Nanobody variants against a HIT domain-containing protein

The target was a HIT domain-containing protein from the Terrabacteria group: MFSSQPFDMDAYEKRSKGPCFICEMLAGNPDYHHHLIYEDQTTVAFLNTYPTVYGYVLVAPREHREQATGDFTLEDYLVLQRLIYQISEALRQVLPTERVYILTLGSQQANRHVHWHIVPLPPGVPYEQQQTAVLDISRGMLSIADEEMAVLAQTIRQAMDPHAAPHSGGMLG

The starting nanobody, numbered sequentially rather than by an antibody scheme, was: QLQLVESGGGLVQAGGSMRLSCAASRNTEYDFVGWHRQAPGKQRELVAKILGLLIVYADSVKGRFTISRDNTKNTVYLQMNSLKVEDTAVYYCAAQDPLTREEYWGQGTQVTVSS

The predicted pose of the binder on its target:
């Protein structure tokens, strides 16, 4: 099936001392390639390459900003939050989801570019483990083939389509 | 604990069609469920799997095979069309908890495609 891999802290620490991973991704550096779900002139959503669960999405401003509210106007912040809502609803449609965890954390070095984690907790996780199952990378991470990541990103993107048919039919006219 | 029982295998001519079924002992709506196959002398390979709306196929079967799920019957199906001799294998239903990664396997069903 899919495999699990332990988190390589040494490799992660070495990469965290490099350049901003989001800026490098947006500049087209192939060493930082991610599967994009959505992008416009101000925001981007993409699949995490270190996922603890399927459908782990990151959302960020395209511009390098570091402070969750301090580097935003209210309007820019609300545009970002609208995308987070849309991603969360697409994830709930695509994957079995008991709840969506939404968070942003301060970070340093290559991770200082502010980003939100949008993580769909699958059903059936024992109550006492639900937060650690999503947040504790020391439990390992999923090893997912690149072609499968592309299918996953496409599936989420398709669920964001505003022309996706609602199940309730309206009367014409 | 999850038990998986395959059915629908057998002998079919090249170009023909066959549908495999995998009945689960409980609801598997929240598990990856799918099919792997193993030809004699070869390693077992993924054929198709499904979780929610996410469906993944091996390149060798895209456009010919279709996986689907009926949650009311706890059953996953593999519709195999345009069968080739190369599709001859034992087909295993498999499920995997997407968080714990625990794997469950059926006993397998033989599919033989004759020329």
């Amino acid at each position: 099936m899919f495999s699990s891999q332990p988190f390589d802290m040494d490799a992660y620490e070495k990469r965290s001392k490099g350049p901003c991973f989001i800026c490098e991704m947006l500049a087209g550096n192939p060493d930082y390639h991610h599967h994009l779900i959505y992008e416009d002139q101000t925001t981007v959503a993409f699949l995490n390459t270190y996922p603890t669960v399927y459908g782990y999405v990151l959302v960020a401003p395209r511009e390098h900003r570091e402070q969750a509210t301090g580097d935003f106007t209210l309007e820019d912040y609300l545009v970002l939050q609208r995308l987070i809502y849309q991603i969360s609803e697409a994830l709930r449609q695509v994957l079995p989801t008991e709840r969506v965890y939404i968070l942003t954390l301060g970070s340093q070095q290559a991770n200082r570019h502010v980003h939100w984690h949008i993580v769909p907790l699958p059903p059936g996780v024992p109550y006492e483990q639900q937060q650690t199952a999503v947040l504790d990378i020391s439990r390992g991470m999923l090893s997912i083939a690149d072609e499968e990541m592309a299918v996953l990103a496409q599936t989420i993107r398709q669920a964001m389509d505003p022309h996706a048919a609602p199940h309730s039919g309206g009367m014409l006219g | 604990q999850l038990q998986l029982v395959e059915s629908g295998g057998g002998l079919v001519q090249a170009g023909g069609s066959m549908r495999l079924s995998c009945a689960a002992s409980r609801n598997t709506e929240y598990d990856f469920v799918g099919w792997h196959r193993q030809a004699p002398g070869k390693q077992r390979e993924l054929v198709a799997k499904i979780l929610g709306l996410l469906i993944v196929y091996a390149d060798s079967v895209k456009g010919r095979f279709t996986i689907s799920r009926d949650n009311t019957k706890n059953t996953v199906y593999l519709q195999m069309n345009s069968l080739k001799v190369e599709d001859t294998a034992v087909y295993y239903c498999a499920a995997q908890d997407p968080l714990t990664r625990e794997e469950y396997w059926g006993q397998g069903t033989q599919v033989t495609v004759s020329s």

All structures and binding outcomes here were computed, not measured.

Step 1 applied G52→V to the binder's CDR2, and predicted binding stayed flat. Glycine had only grazed target V94 and P96, whereas valine rested against both and against L95. Binder L54 gained target T155, but binder L51, V56 and L99 lost target L95, E148 and A133, respectively. The gains and losses may have cancelled out. The starting design remained the parent.

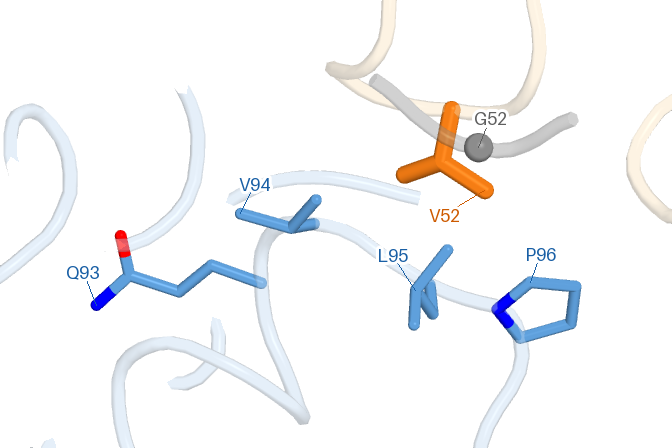
G52→V beside target Q93, V94, L95 and P96, with the old side chain gray, the new one orange and target residues blue. Throughout, dashed lines are the polar contacts of just the one model drawn; the text goes by what most predictions agree on, which may be fewer bonds.

In step 2, the I55→T variant was predicted to bind about as well as the parent. Both side chains made only marginal contact with target V151, although binder L54 again reached target T155. This CDR2 position probably buried too little surface for a small polar replacement to matter. The edit was not kept.

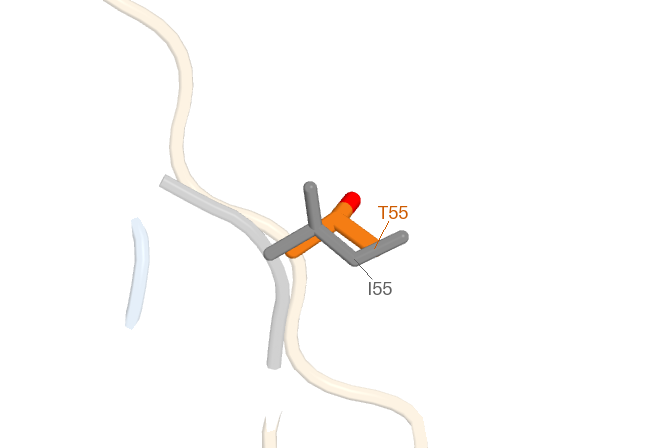
I55→T, with no target residue near enough to be drawn.

The binder carrying L53→V and I55→W, step 3, fell far short of the parent in modelled binding. Binder L53 had lain against target Q93 and V94, with a hydrogen bond between its backbone and that of V94, while I55 had skimmed target V151. Neither new residue could be placed reliably, so the contacts could not explain the loss or assign it to one edit. Both were dropped.

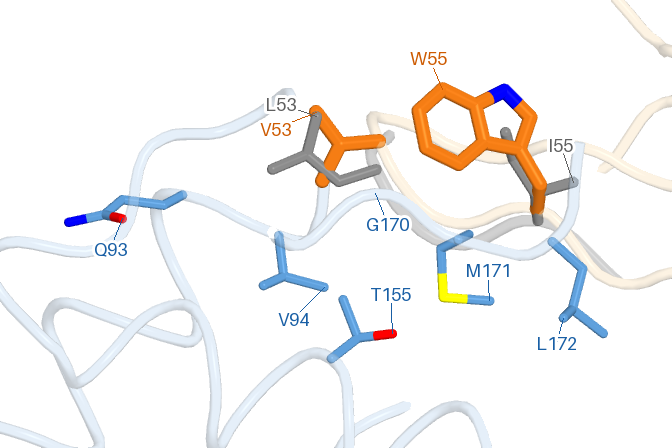
L53→V and I55→W with target Q93, V94, T155 and G170 to L172.

When G52→S was applied in step 4, expected binding held level. Unlike glycine, serine hydrogen-bonded to the backbone of target Q93 and V94 and sat against L95 and P96. Binder R101 also gained a hydrogen bond to the backbone of target T52. A hydroxyl suits exposed backbone at the end of a helix, but the new bonds may only have repaid the cost of displacing water. The parent was unchanged.

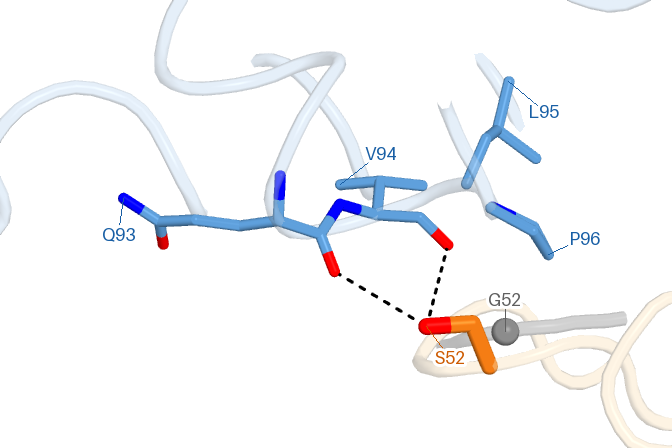
G52→S beside target Q93, V94, L95 and P96.

As a variant of the parent, F32→W in step 5 was a weaker predicted binder. Tryptophan met the same target residues as the CDR1 phenylalanine, F2 and Y54, while binder R101 lost its contact with F2. The larger ring found no new partner and may have crowded this aromatic cluster, so F32 stayed.

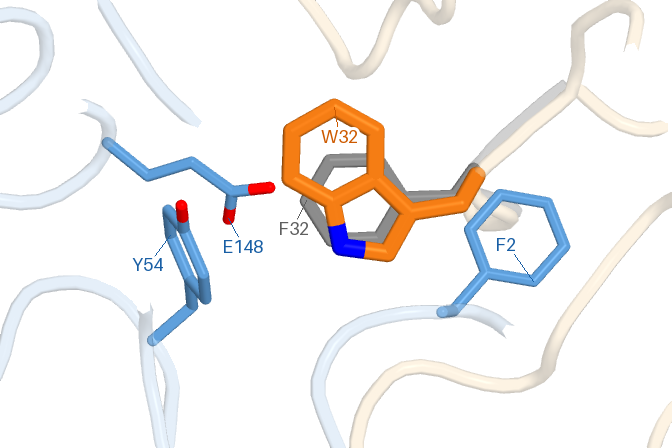
F32→W with target F2, Y54 and E148.

Carrying D97→N and R101→G in CDR3, the binder of step 6 outperformed the parent in computed binding. Position 97 only brushed target F2 before and after. Arginine had contacted target F2, S4 and L142 and hydrogen-bonded to S4, whereas glycine kept just a trace of contact with F2. Binder L99 also lost target V125. These losses did not explain the improvement. Removing two charges or freeing the loop's backbone might have helped, but neither edit was tested alone. The pair was carried forward as the new parent.

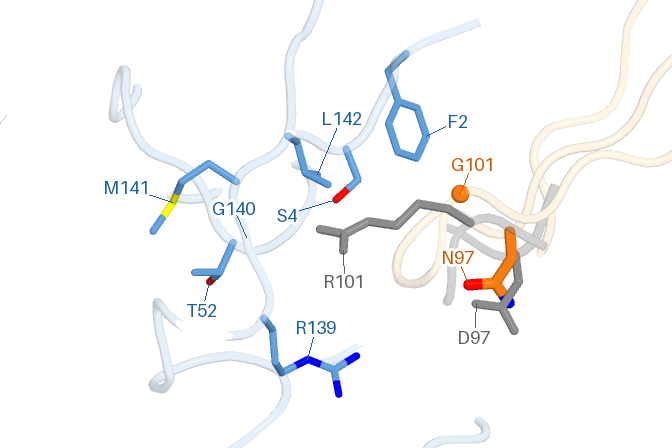
D97→N and R101→G with target F2, S4, T52 and R139 to L142.

With N97→P and E103→D applied in step 7, predicted binding went down. Proline lost the light touch on target F2, and the shorter aspartate traded glutamate's packing against target M1 for glancing contacts with M1, F2 and S3. Binder P98 gained a backbone hydrogen bond with target Y54 and contact with P122, and L99 regained target V125. A stiffer CDR3 or a looser hold on the target's N-terminus may have outweighed those gains. Neither edit was retained.

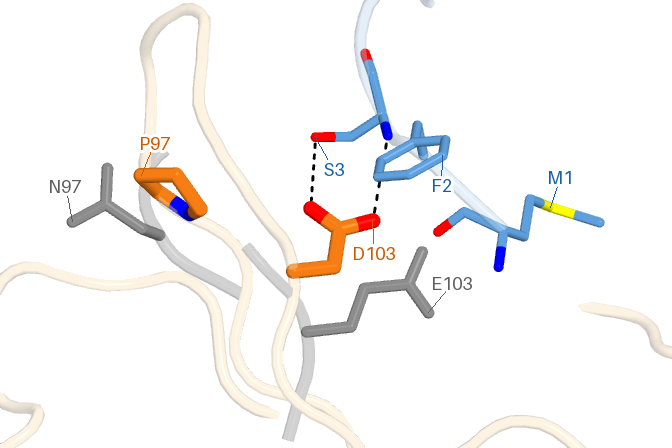
N97→P and E103→D near target M1, F2 and S3.

Step 8 combined Y30→W with L54→I and gave a weaker binder than the parent in the prediction. In CDR1, tryptophan kept tyrosine's contacts with target P96 and P123. In CDR2, isoleucine held on to target Y54 and L152 but exchanged L95 and V151 for V94 and T155. Its branching may have fitted this hydrophobic patch less well, though the bulkier tryptophan could equally have been responsible. The parent stood.

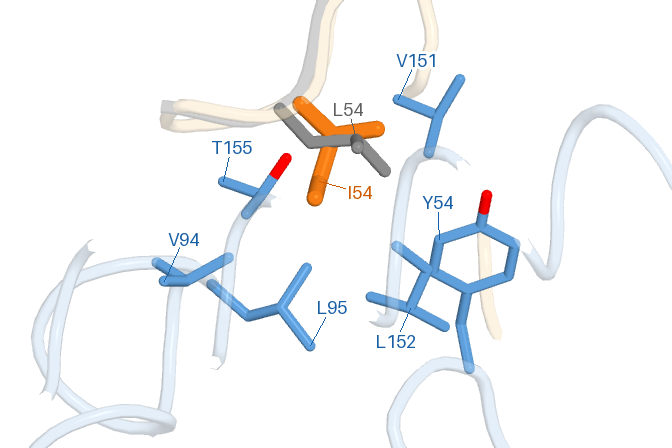
L54→I among target Y54, V94, L95, V151, L152 and T155.

The binder with F32→V and Q96→F, step 9, was modelled to underperform the parent. Valine still reached target F2 and Y54. In CDR3, phenylalanine contacted target F2 and S3 but gave up glutamine's contact with M1 and its hydrogen bond to the F2 backbone. Binder E103 and W105 also left target M1, and L99 left target V53, while K49 and L51 gained packing with target E148 and Y54, respectively. Releasing the target's N-terminus was a plausible cost, and the pair was set aside.

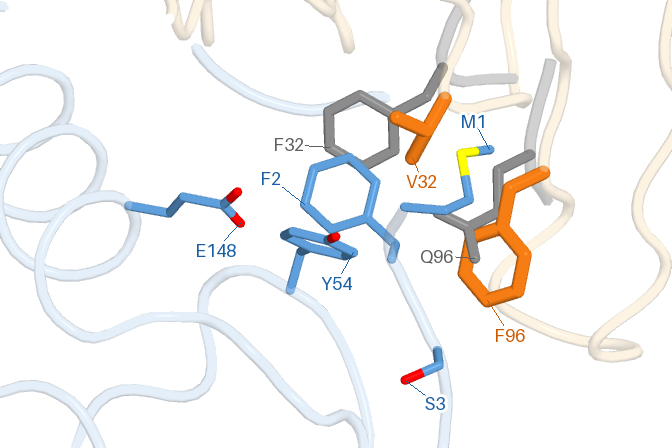
F32→V and Q96→F with target M1, F2, S3, Y54 and E148.

Applying E29→F and Y30→V in step 10 sent predicted binding sharply down. Binder E29 had grazed target P96, and Y30 had leaned on P96 and P123, but neither replacement held a lasting contact. The binder shifted on the target, and its E103 and W105 lost target M1. The changes thus spread well beyond CDR1, though which edit caused them was unresolved. Both were discarded.

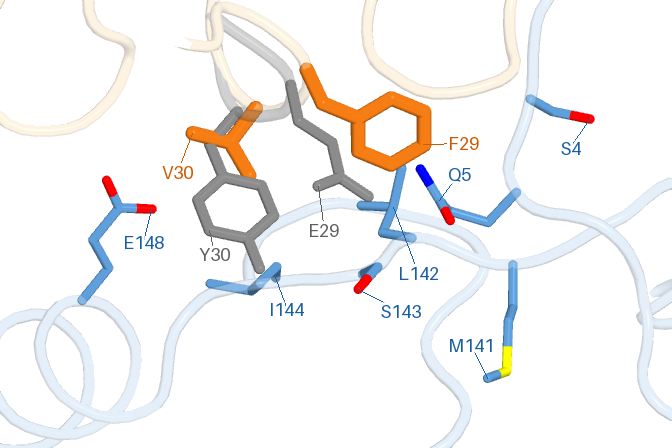
E29→F and Y30→V, with the old binder laid onto the new pose, near target S4, Q5, M141 to I144 and E148.

In step 11, the Y30→N variant was a stronger predicted binder than the parent. Asparagine kept the contact with target P123 and let go of P96. Aromatic rings often stack well on proline, but this site apparently did not need one. The contacts alone did not show why the smaller polar residue did better. This variant became the parent.

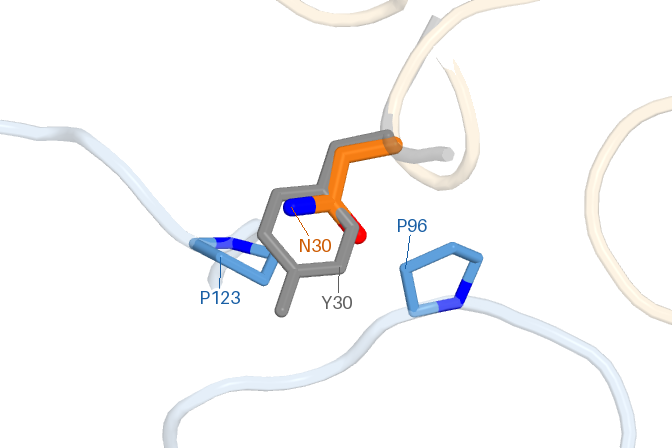
Y30→N beside target P96 and P123.

Bearing Q96→D and G101→D, the binder of step 12 trailed the parent by a wide margin in computed binding. Neither aspartate engaged the target consistently, so the contacts of Q96 with target M1 and F2 disappeared, as did the faint one from G101 to F2. Binder W105 lost M1 too, and L99 moved from target V53 to P122. Two added negative charges were probably ill suited to the nonpolar side chains of M1 and F2. The edits were not kept.

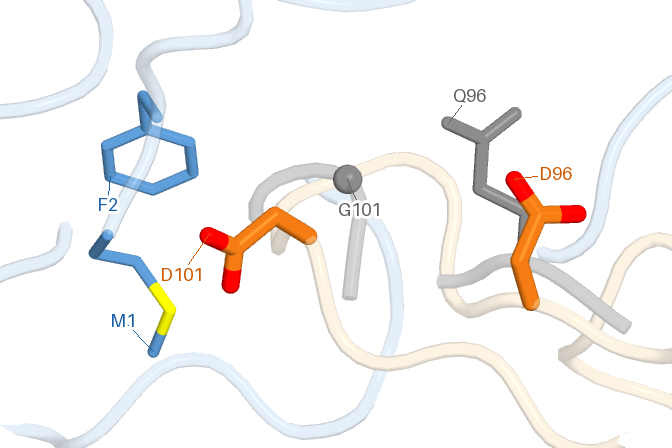
Q96→D and G101→D near target M1 and F2.

When I55→P and N97→Q were made in step 13, expected binding dropped steeply. Like their predecessors, the new residues scarcely reached target V151 and F2, respectively. Binder L53 lost target Q93 and W105 lost target M1, while L54 gained target T155 and L99 gained target V125. Proline restricts the backbone and removes an amide hydrogen, so it may have distorted CDR2, but its effect was not separated from the glutamine's. The parent was retained.

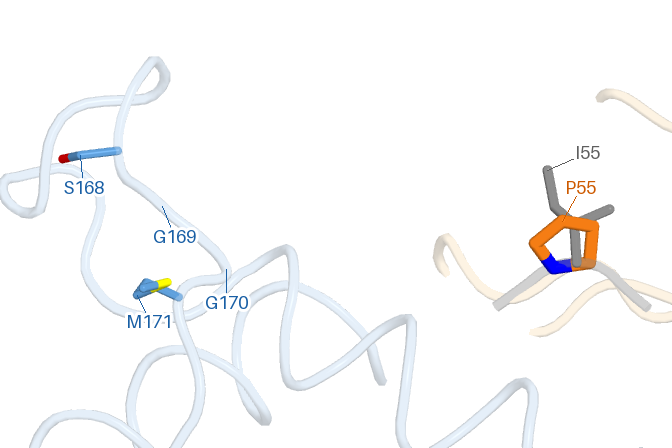
I55→P with target S168, G169, G170 and M171.

The Q96→K and P98→L variant of step 14 was predicted to be a much weaker binder than the parent. Lysine preserved the contacts with target M1 and F2, including the hydrogen bond. Leucine settled against target F2 and P122, where proline had only skirted F2, Y54 and L142. Binder L99 swapped target V53 for P122, G124 and V125, and E103 and W105 both lost target M1. The added charge or the loss of proline's rigidity may have rearranged CDR3 unfavorably. Neither edit went forward.

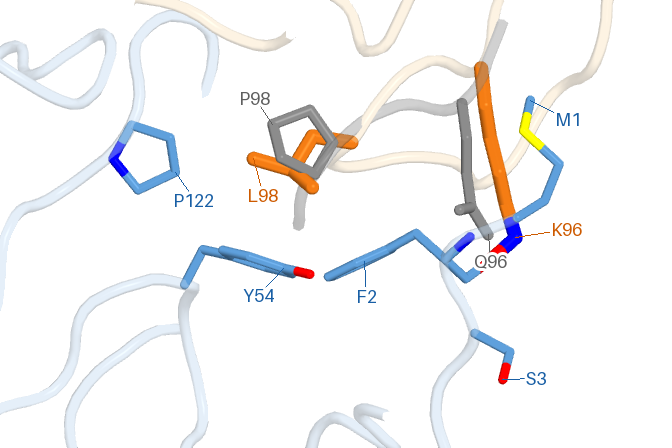
Q96→K and P98→L with target M1, F2, S3, Y54 and P122.

The binder carrying Q96→F alone, step 15, underperformed the parent in modelled binding. The ring touched target M1 but lost F2, and binder L99 moved from target V53 to V125. Phenylalanine could not replace the hydrogen bond from glutamine's side chain to the F2 backbone, which probably contributed here and in step 9, although keeping that bond had not sufficed in step 14. Q96 stayed.

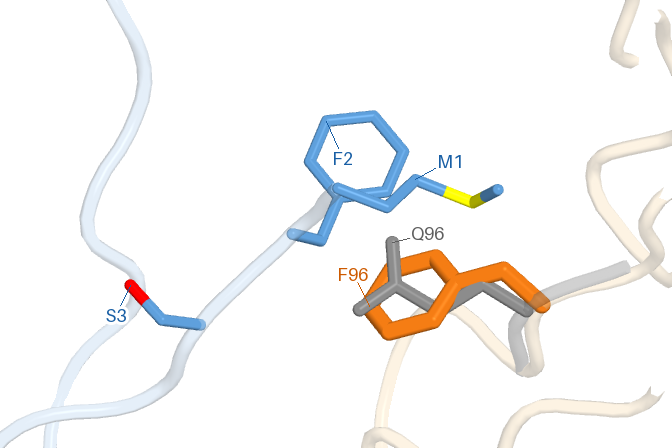
Q96→F beside target M1, F2 and S3.

With L99→W applied in step 16, predicted binding went up. The parent's leucine had rested only against target V53. Tryptophan kept that contact, extended to target P122, V125 and R139, and hydrogen-bonded to Q129, with a further backbone hydrogen bond to R139. An indole offers both a broad nonpolar face and a hydrogen-bond donor, which likely suited this mixed surface. The edit entered the parent.

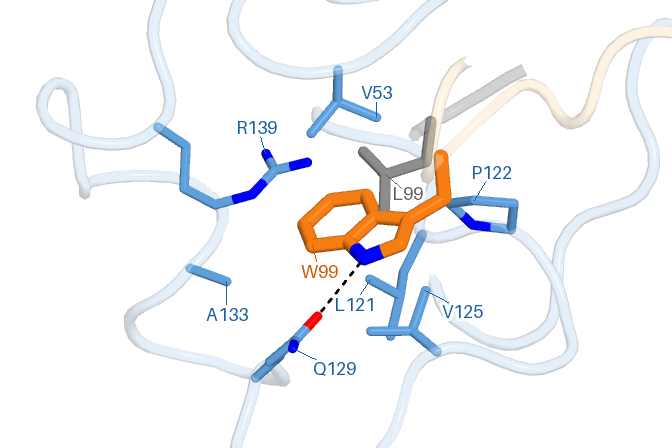
L99→W among target V53, L121, P122, V125, Q129, A133 and R139.

In step 17, the variant with L51→F and E103→N was computed to be about as effective a binder as the parent. Phenylalanine kept leucine's contacts with target L95 and P96 and added Y54, while asparagine, like glutamate, lay against target M1. Binder P98 gained target P122 and W99 gained target L121, but L54 lost target L95. The ring may have redistributed packing more than improved it. The pair was not adopted.

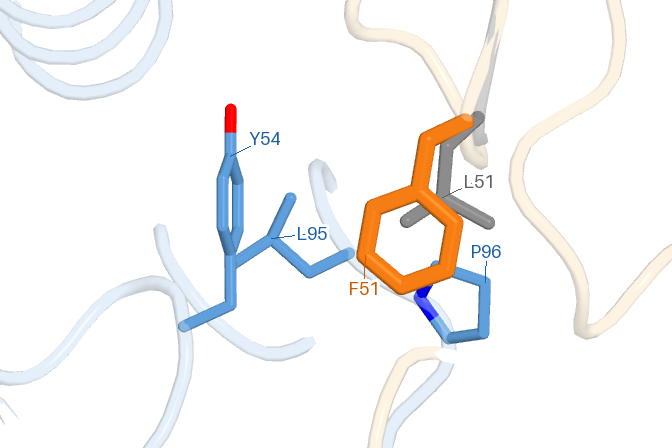
L51→F with target Y54, L95 and P96.

The binder carrying L53→T, step 18, matched the parent in predicted binding. Threonine gave up leucine's packing against target Q93 and V94 but preserved the main-chain hydrogen bond with V94, and binder L54 gained target T155. This suggested that the backbone mattered more than the side chain at binder position 53. The parent kept its leucine.

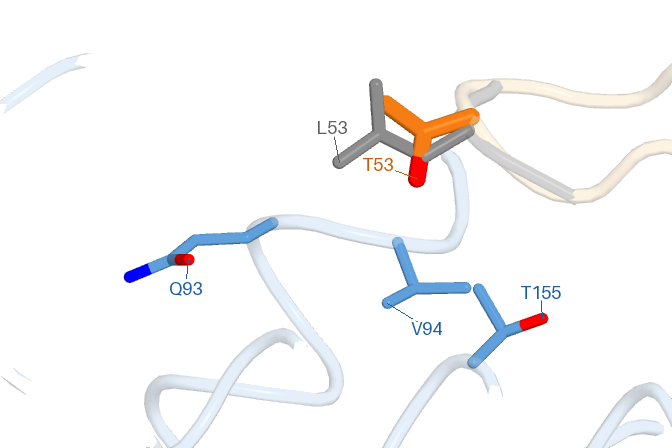
L53→T beside target Q93, V94 and T155.

The best design overall came from step 16 and carried Y30→N, D97→N, L99→W and R101→G. It was predicted to bind far better than the starting nanobody, with a confidently modelled interface.

Its sequence was: QLQLVESGGGLVQAGGSMRLSCAASRNTENDFVGWHRQAPGKQRELVAKILGLLIVYADSVKGRFTISRDNTKNTVYLQMNSLKVEDTAVYYCAAQNPWTGEEYWGQGTQVTVSS

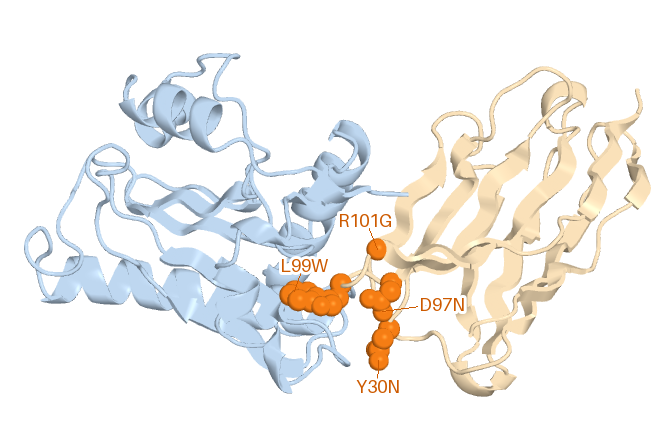
The whole final complex, with the target pale blue, the binder pale orange and the side chains that differ from the start as orange spheres.

Taken together, the predictions favored a binder that held three parts of this target. At the target's N-terminal M1 and F2, they favored a moderately sized aromatic at binder position 32 and a neutral, hydrogen-bonding glutamine at 96, with binder H36, E103 and W105 around M1. On the target surface formed by V53, P122, V125, Q129 and R139, they favored tryptophan over leucine at binder position 99. Along target Q93 to P96 and the helix bearing E148, V151 and L152, the best design used hydrophobic side chains at binder positions 51, 54 and 56, a backbone hydrogen bond from position 53, and a salt bridge from K49 to target E148.

Around those contacts, the predictions preferred asparagine to tyrosine at binder position 30, and N97 with G101 as a pair. They tolerated valine or serine at 52, threonine at 53 or 55, and F51 together with N103, so extra contacts alone were a poor guide to improvement. They disfavored tryptophan at 32 and phenylalanine at 96 as single edits. The largest predicted losses all came from pairs, which left the individual causes uncertain. Those results argued against a charge at 96, proline or tryptophan at 55, replacing P98, and putting phenylalanine and valine together at 29 and 30.